# Exploring substitutions in a minibinder for 8-oxo-dGTP diphosphatase

The target is 8-oxo-dGTP diphosphatase from Phycisphaerae.

Target sequence: MFCEYASHQQKNQLALSAMTKSVACAIIQNDVGQILIGQRQEEGSLPGYWEFPGGGVEPGELPRQAVIREVEEELGVRGVLKAEAEIITIDPRFKLHFFEVTISETPEALYHQELRWVWPKELHDFKMPPGDEPVLQRLAQEALPD

Starting binder sequence: MKLTMEEYLELKKEAKEKSKEFKEFRERQKSKGRLLSEKDFKAAEEEFDKEMAKIFDPLIEFLIGVYLNR

A model of the two together, with the target as the first chain:
């Protein structure tokens, strides 16, 4: 859906890029392959929805720096990047960066109502922000049993 | 304009249909020879851009709000 619109808008890209907003999200897996999600508070947008830990990239900050900062702020743990981000361009003005992040300590719910380790194939059972859908599909597909 | 999740989903569906209609329009213009003059086709593209902005701007603002104003 957004692909045709985004492709059509590329000719205006120079005018829009100065205002691009970015979000960095962490995909954190434990040793058995479950993924960490957190439940949003009842205040704010999409209250009670579940999400990957993360947040906005600040001025002067790289997305890879933002994701590590957010993991520490929201979970109280140090994260280590495993790979380059999967970038989902919603629009020239708005990008989502999904980083695979490793943690060695038990995360704490410093921001979220609740943290939960869930199997990738169960992610669709949770209410999650609509921009996450391509990542949810990929994670469920990659987790197919032998 | 602040959308609800339900309004977001309905507008997203409208955006998908309009994008599909214009893609088909462009393909007809290419495959069957030019149905419109270059001037008229460019005007149609400009009008499509204006229509799509009315649809996509609220969608993008919804997503920005969802991810940045948690």
């Amino acid at each position: 859906m957004f692909c045709e619109y985004a492709s059509h808008q590329q000719k205006n890209q120079l005018a829009l890029s100065a205002m691009t907003k970015s979000v960095a999200c962490a995909i954190i897996q434990n040793d058995v392959g479950q993924i960490l999600i957190g439940q949003r508070q009842e205040e704010g947008s999409l209250p009670g929805y579940w999400e990957f830990p993360g947040g906005g990239v600040e001025p002067g900050e790289l997305p890879r720096q933002a994701v590590i900062r957010e993991v520490e702020e929201e979970l109280g743990v140090r994260g280590v990047l495993k790979a380059e981000a999967e970038i989902i361009t919603i629009d020239p003005r708005f990008k989502l960066h999904f980083f695979e992040v490793t943690i060695s300590e038990t995360p704490e719910a410093l921001y979220h109502q609740e943290l939960r380790w869930v199997w990738p194939k169960e992610l669709h059972d949770f209410k999650m922000p609509p921009g996450d859908e391509p990542v949810l599909q990929r994670l469920a597909q990659e987790a197919l049993p032998d | 304009m602040k959308l609800t999740m339900e309004e977001y989903l309905e507008l997203k569906k409208e955006a998908k249909e309009k994008s599909k209609e214009f893609k088909e329009f462009r393909e007809r213009q290419k495959s069957k020879g030019r149905l419109l003059s270059e001037k008229d086709f460019k005007a149609a593209e400009e009008e499509f851009d204006k229509e799509m902005a009315k649809i996509f701007d609220p969608l993008i603002e919804f997503l920005i709000g969802v991810y940045l104003n948690r």

Every structure here is computed, and every effect reflects a model's rating of the interface, not a measurement.

## 1. F48→Y

Substituting F48→Y in the binder's second helix leaves predicted binding about the same. Phenylalanine only grazes target H8, whereas tyrosine rests against it, and binder S19 gains a hydrogen bond to target E4. The added contacts bring no clear benefit, so the starting design remains the parent sequence.

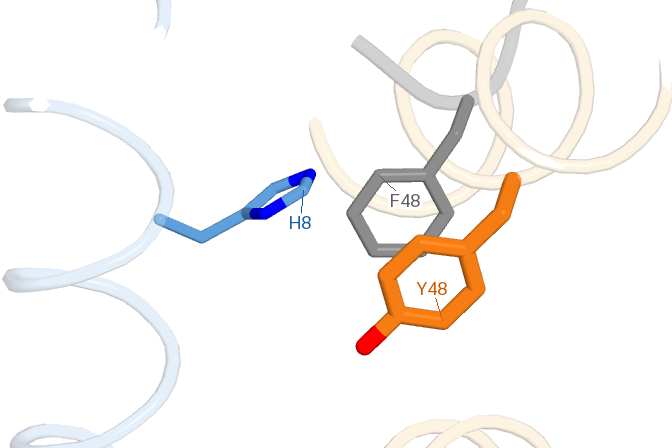
F48→Y beside target H8, with the old side chain gray, the new one orange and the target residue blue. Only one of the repeated predictions is pictured each time, with dashes for its possible hydrogen bonds; only those that persist from model to model count as bonds in the text.

## 2. F22→Y/Y67→E

With F22→Y/Y67→E, the design is a far poorer predicted binder and is discarded. In the parent, first-helix F22 touches target H8, while second-helix Y67 sits among target V23, F94, L96 and P129 and hydrogen-bonds to G131 and D132. The variant cannot be placed reliably. Glutamate probably suits neither that largely nonpolar pocket nor the acidic D132, though F22→Y may contribute.

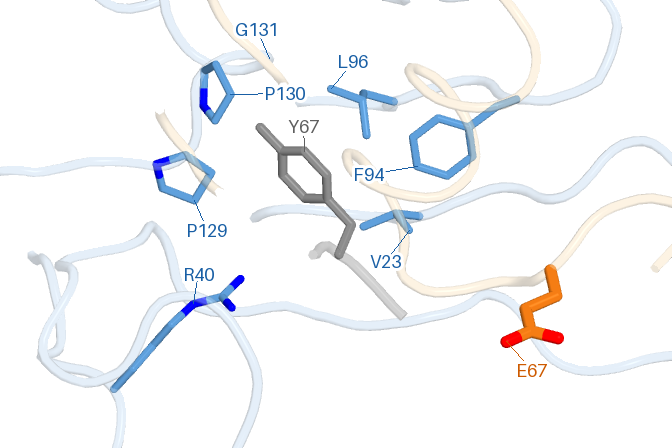
Y67→E overlaid on the parent's pose, with target V23, F94, L96 and P129.

## 3. N69→D

N69→D, in the binder's C-terminal tail, is expected to make little difference. Asparagine hydrogen-bonds to target S45 through its backbone, while aspartate only brushes that residue. This bond appears dispensable, and the parent sequence stays as it is.

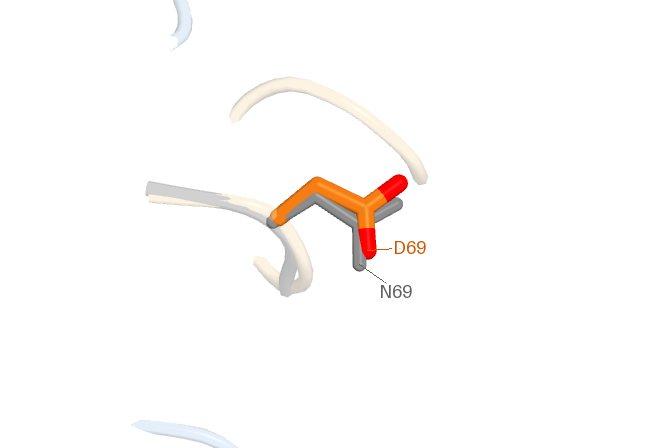
N69→D, with no target residue near enough to draw.

## 4. F56→Y

The F56→Y design is predicted to bind about as tightly as the parent. Either ring at this second-helix position lies against target F2 and Y5, suggesting room for a hydroxyl but no reward for it. Binder A15 and K16 lose contact with target M1 at no evident cost. The substitution is not kept.

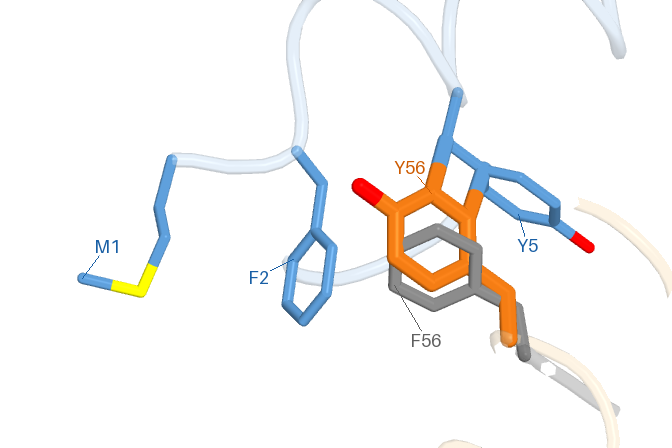
F56→Y with target M1, F2 and Y5.

## 5. F56→Y/L63→F/R70→G

Combining F56→Y/L63→F/R70→G is expected to hurt binding, and the parent is retained. In the second helix, Y56 keeps target Y5 but loses F2, and F63 meets target I90 and F94 as leucine does.

The tail changes more. Binder R70 forms salt bridges with target E51 and E74, hydrogen-bonds to the G54 backbone and lies against Y111 and the like-charged R40. Glycine offers only a backbone hydrogen bond to target S45. Losing the salt bridges is a plausible cause, although R70→G is not tested alone.

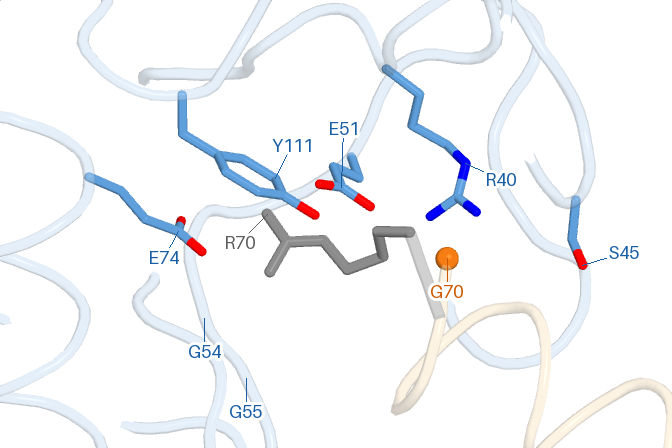
R70→G with target R40, S45, E51, G54, E74 and Y111.

## 6. L59→F

L59→F yields a poorer predicted binder and is dropped. Leucine, in the second helix, rests on target F2, but phenylalanine merely skims I90. Binder K12, A15 and K16 all lose target M1, while A15 gains target F2 and F56 gains target D91. The bulkier ring may unsettle the packing around the target's N-terminus.

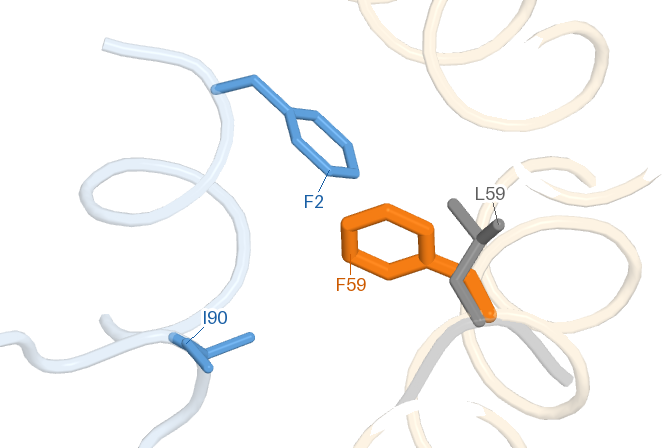
L59→F with target F2 and I90.

## 7. Y8→K/Y67→G

The pair Y8→K/Y67→G is predicted to bind far more weakly and is rejected. Binder Y8, in the first helix, normally covers target P130, and Y67 fills its pocket beside target F94 and L96. No dependable placement emerges for the variant. Glycine can supply neither the ring's packing nor its hydroxyl, a likely explanation, though the effect of lysine cannot be separated out.

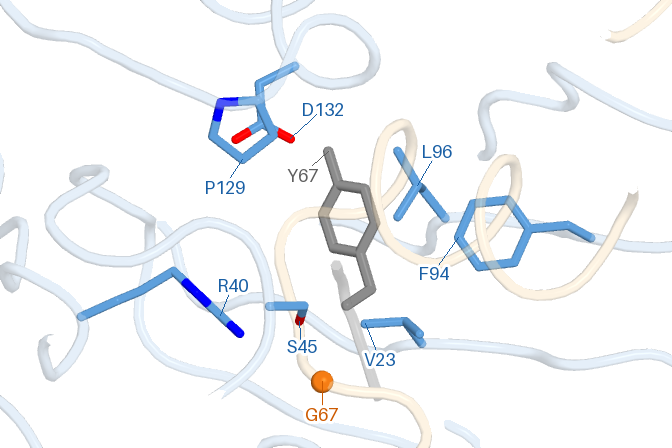
Y67→G with target V23, F94, L96, P129 and D132.

## 8. M5→V/Y8→F/K12→Y

Three first-helix substitutions, M5→V/Y8→F/K12→Y, make a better predicted binder. V5 keeps methionine's contacts with target L46 and P130 and adds Y49, while F8 stays on target P130. Where lysine touches target M1 and F2, Y12 touches F2 and I90.

Binder F56, L59 and I60 also gain target I90, although L59 loses target F2. Fuller burial of this nonpolar patch may explain the gain, but no single substitution can take the credit. All three enter the parent sequence.

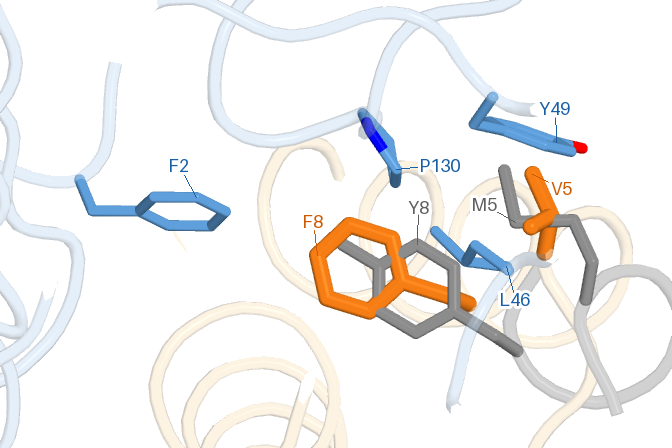
M5→V/Y8→F with target F2, L46, Y49 and P130.

## 9. I60→H/L63→A

With I60→H/L63→A in the second helix, the design is predicted to bind more tightly. Histidine gives up isoleucine's contact with target I90, keeps D91, R93 and F94, and adds a hydrogen bond to D91. Alanine still reaches target I90 and F94.

Among other shifts, binder F56 and L59 draw back from target I90 as F8 reaches it, and binder Y12 hydrogen-bonds to the target T89 backbone. A polar partner for D91 may help, as may the room alanine frees. Both substitutions are carried forward.

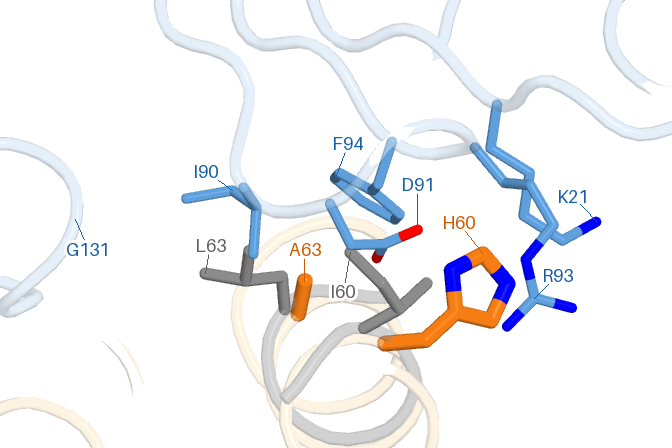
I60→H/L63→A with target I90, D91, R93 and F94.

## 10. K23→H/Y67→V

K23→H/Y67→V is expected to hurt binding badly and is not adopted. In the parent, first-helix K23 forms a salt bridge with target E4, and Y67 hydrogen-bonds to target G131 and D132. The variant's position on the target is uncertain. Valine is nonpolar but short and has no hydroxyl, so hydrophobicity alone may not satisfy this pocket. Removing the lysine could also matter.

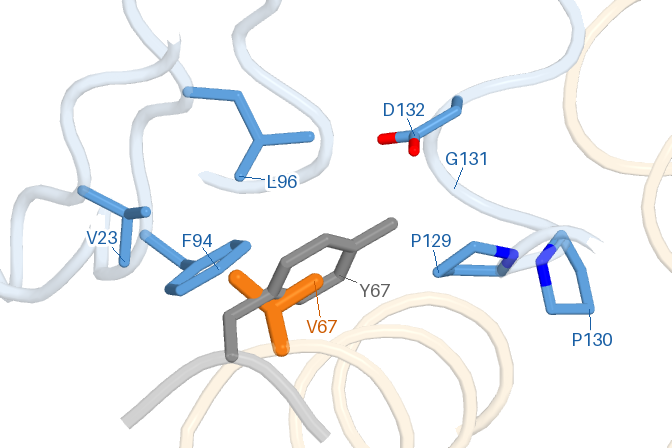
Y67→V with target V23, F94, L96, P129, G131 and D132.

## 11. Y12→V

Predicted binding hardly changes with Y12→V. Valine keeps target F2 but loses tyrosine's contact with I90 and its hydrogen bond to the T89 backbone. Those interactions therefore seem optional in this parent, a caution against crediting Y12 alone for the gain in design 8. The parent keeps tyrosine.

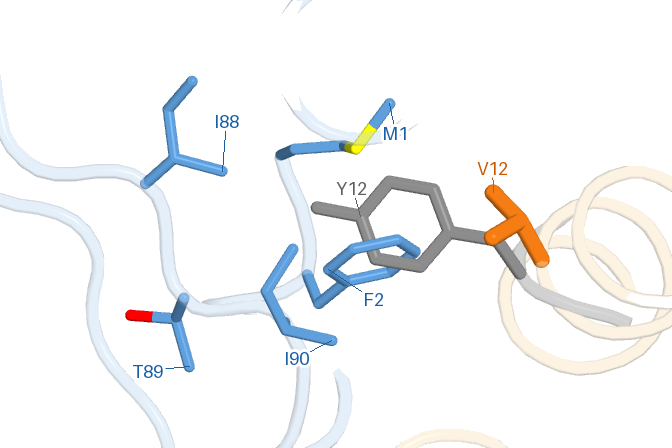
Y12→V with target F2, T89 and I90.

## 12. F8→L/K16→R/I64→A

The F8→L/K16→R/I64→A design is a much poorer predicted binder and is set aside. F8 spans target I90, P130 and G131, whereas leucine reaches only P130. In the first helix, R16 keeps target M1 and adds F2. In the second, I64 lies against target K21 and F94, but alanine scarcely reaches F94.

Binder V5 also loses target P130, and Y12 loses target T89 and I90. Shrinking two nonpolar side chains probably loosens the interface, though their shares are unknown.

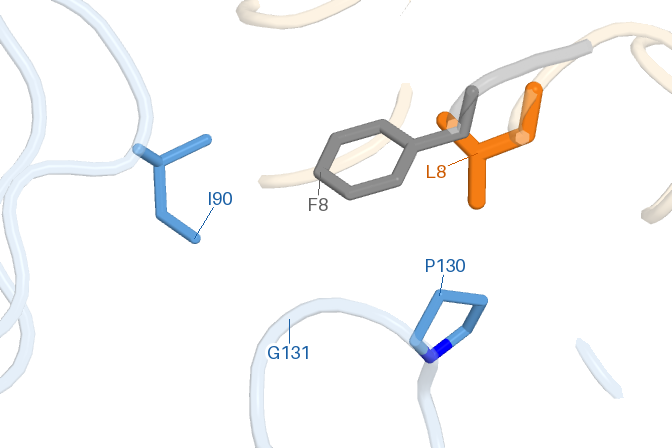
F8→L with target I90, P130 and G131.

## 13. F8→M/Y12→I

After F8→M/Y12→I, the design is predicted to bind much more weakly, so the parent stands. Methionine, like leucine, retains only target P130. Isoleucine loses target T89 and I90 and makes just glancing contact with F2. Since valine is tolerated at binder position 12, suspicion falls on losing the F8 ring, although isoleucine may carry its own cost.

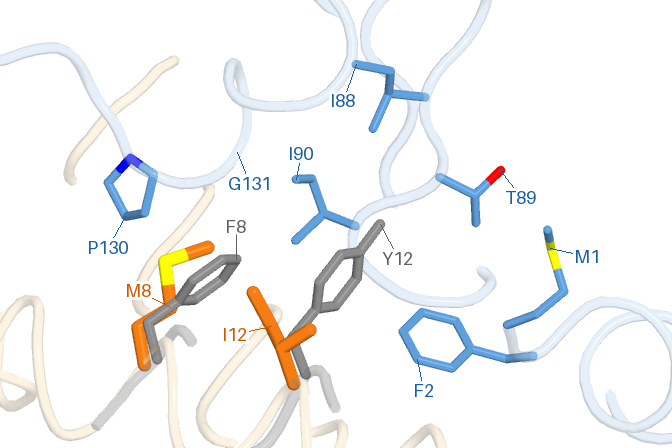
F8→M/Y12→I with target F2, T89, I90, P130 and G131.

## 14. F56→A/L59→K

F56→A/L59→K produces a far poorer predicted binder and goes no further. The parent's F56 contacts target F2, Y5, D91 and P92, while L59 only skirts I90 and D91. The model finds no convincing arrangement for the variant. Alanine would plausibly leave a cavity, and lysine would bring a charge close to nonpolar surface.

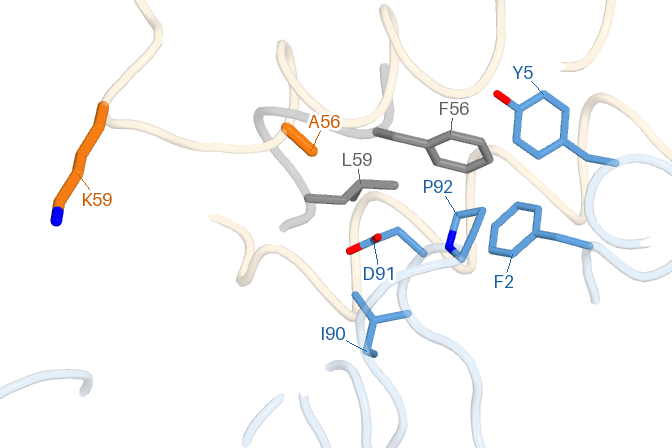
F56→A/L59→K overlaid on the parent's pose, with target F2, Y5, I90, D91 and P92.

## 15. D57→E

The second-helix substitution D57→E is expected to help binding and joins the parent sequence. Aspartate forms a salt bridge with target R93, yet glutamate has no persistent target partner, so the contacts do not explain the gain. Glutamate's greater tendency to form helices is one possible reason.

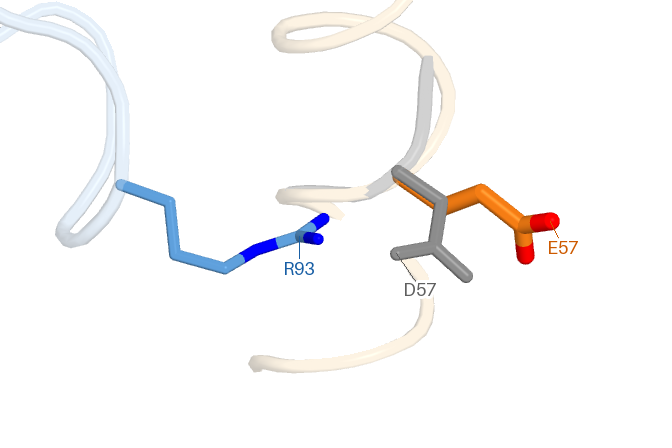
D57→E with target R93.

## 16. H60→N

With H60→N, the design is predicted to bind more weakly, and histidine stays. Asparagine preserves both the hydrogen bond and the packing with target D91 but loses R93 and F94. This single change suggests that the hydrogen bond is not enough, and that the ring's broader contact matters.

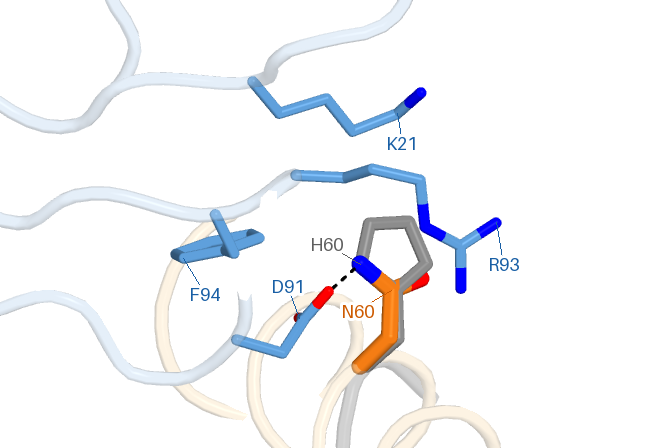
H60→N with target K21, D91, R93 and F94.

## 17. R26→L/K30→E/L68→I

Together, R26→L/K30→E/L68→I are expected to hurt binding, and none is kept. In the first helix, leucine removes the salt bridge from R26 to target E4, while position 30 has no lasting target contact in either form. In the second, I68 keeps target V23 and F94 but loses K21. Binder M52 and I64 also lose target Y5 and K21, respectively. The missing charge pair, the thinner packing or both could be responsible.

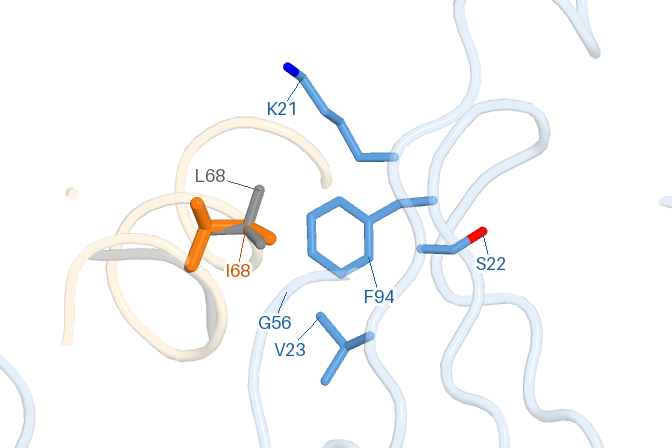
L68→I with target K21, V23 and F94.

## 18. Y12→W/F56→Y/I64→V

Y12→W/F56→Y/I64→V gives a comparable predicted binder, leaving the parent unchanged. Tryptophan trades target F2 for I88, G131 and P134, keeps I90, and hydrogen-bonds to the T89 and I90 backbones. Y56 holds target D91 and P92 but loses F2 and Y5, while V64 preserves contact with target K21 and F94. Binder A15 and K16 also leave the target's N-terminus, so gains in one region may offset losses in another.

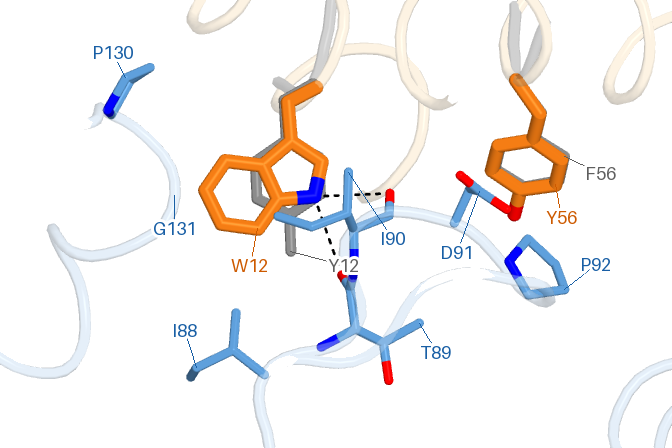
Y12→W/F56→Y with target I88, T89, I90, D91, P92 and G131.

## The resulting binder

Design 15 is the best overall. It carries M5→V/Y8→F/K12→Y/D57→E/I60→H/L63→A, has a confidently modelled interface and is a far better predicted binder than the start.

Final binder sequence: MKLTVEEFLELYKEAKEKSKEFKEFRERQKSKGRLLSEKDFKAAEEEFDKEMAKIFEPLHEFAIGVYLNR

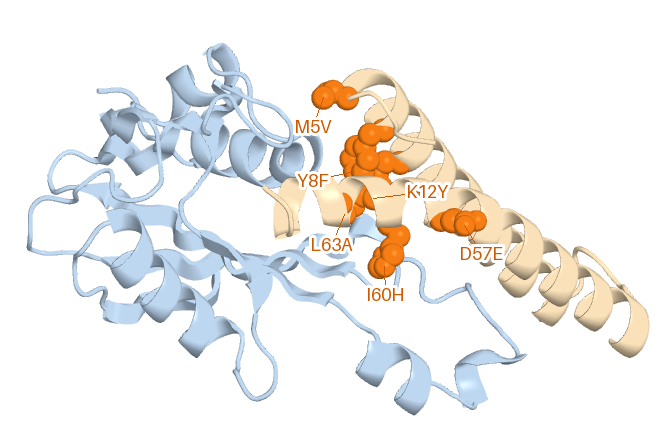
The final complex, with the target pale blue, the binder pale orange and side chains that differ from the start as orange spheres.

## What this target wants from a binder

The predictions favor aromatic side chains at three binder positions: F8 across target I90 and P130, phenylalanine or tyrosine at 56 against target F2 and Y5, and Y67 in the pocket by target F94, L96 and D132. Every design that removes one of these rings fares far worse, although each also carries other substitutions.

At binder position 60, they favor histidine, which combines a hydrogen bond to target D91 with wider packing, and alongside it a small alanine suffices at 63. Glutamate is preferred to aspartate at 57. Evidence from combined substitutions supports keeping branched nonpolar residues at 64 and 68, with leucine at 68, and arginines at 26 and 70, facing target E4 and the E51/E74 pair respectively.

Binder positions 12, 48 and 69 accept some variation. The predictions argue against shrinking the aromatic anchors, removing the arginines that meet acidic target residues, placing asparagine at 60 or, at least in the starting design, enlarging L59 to phenylalanine.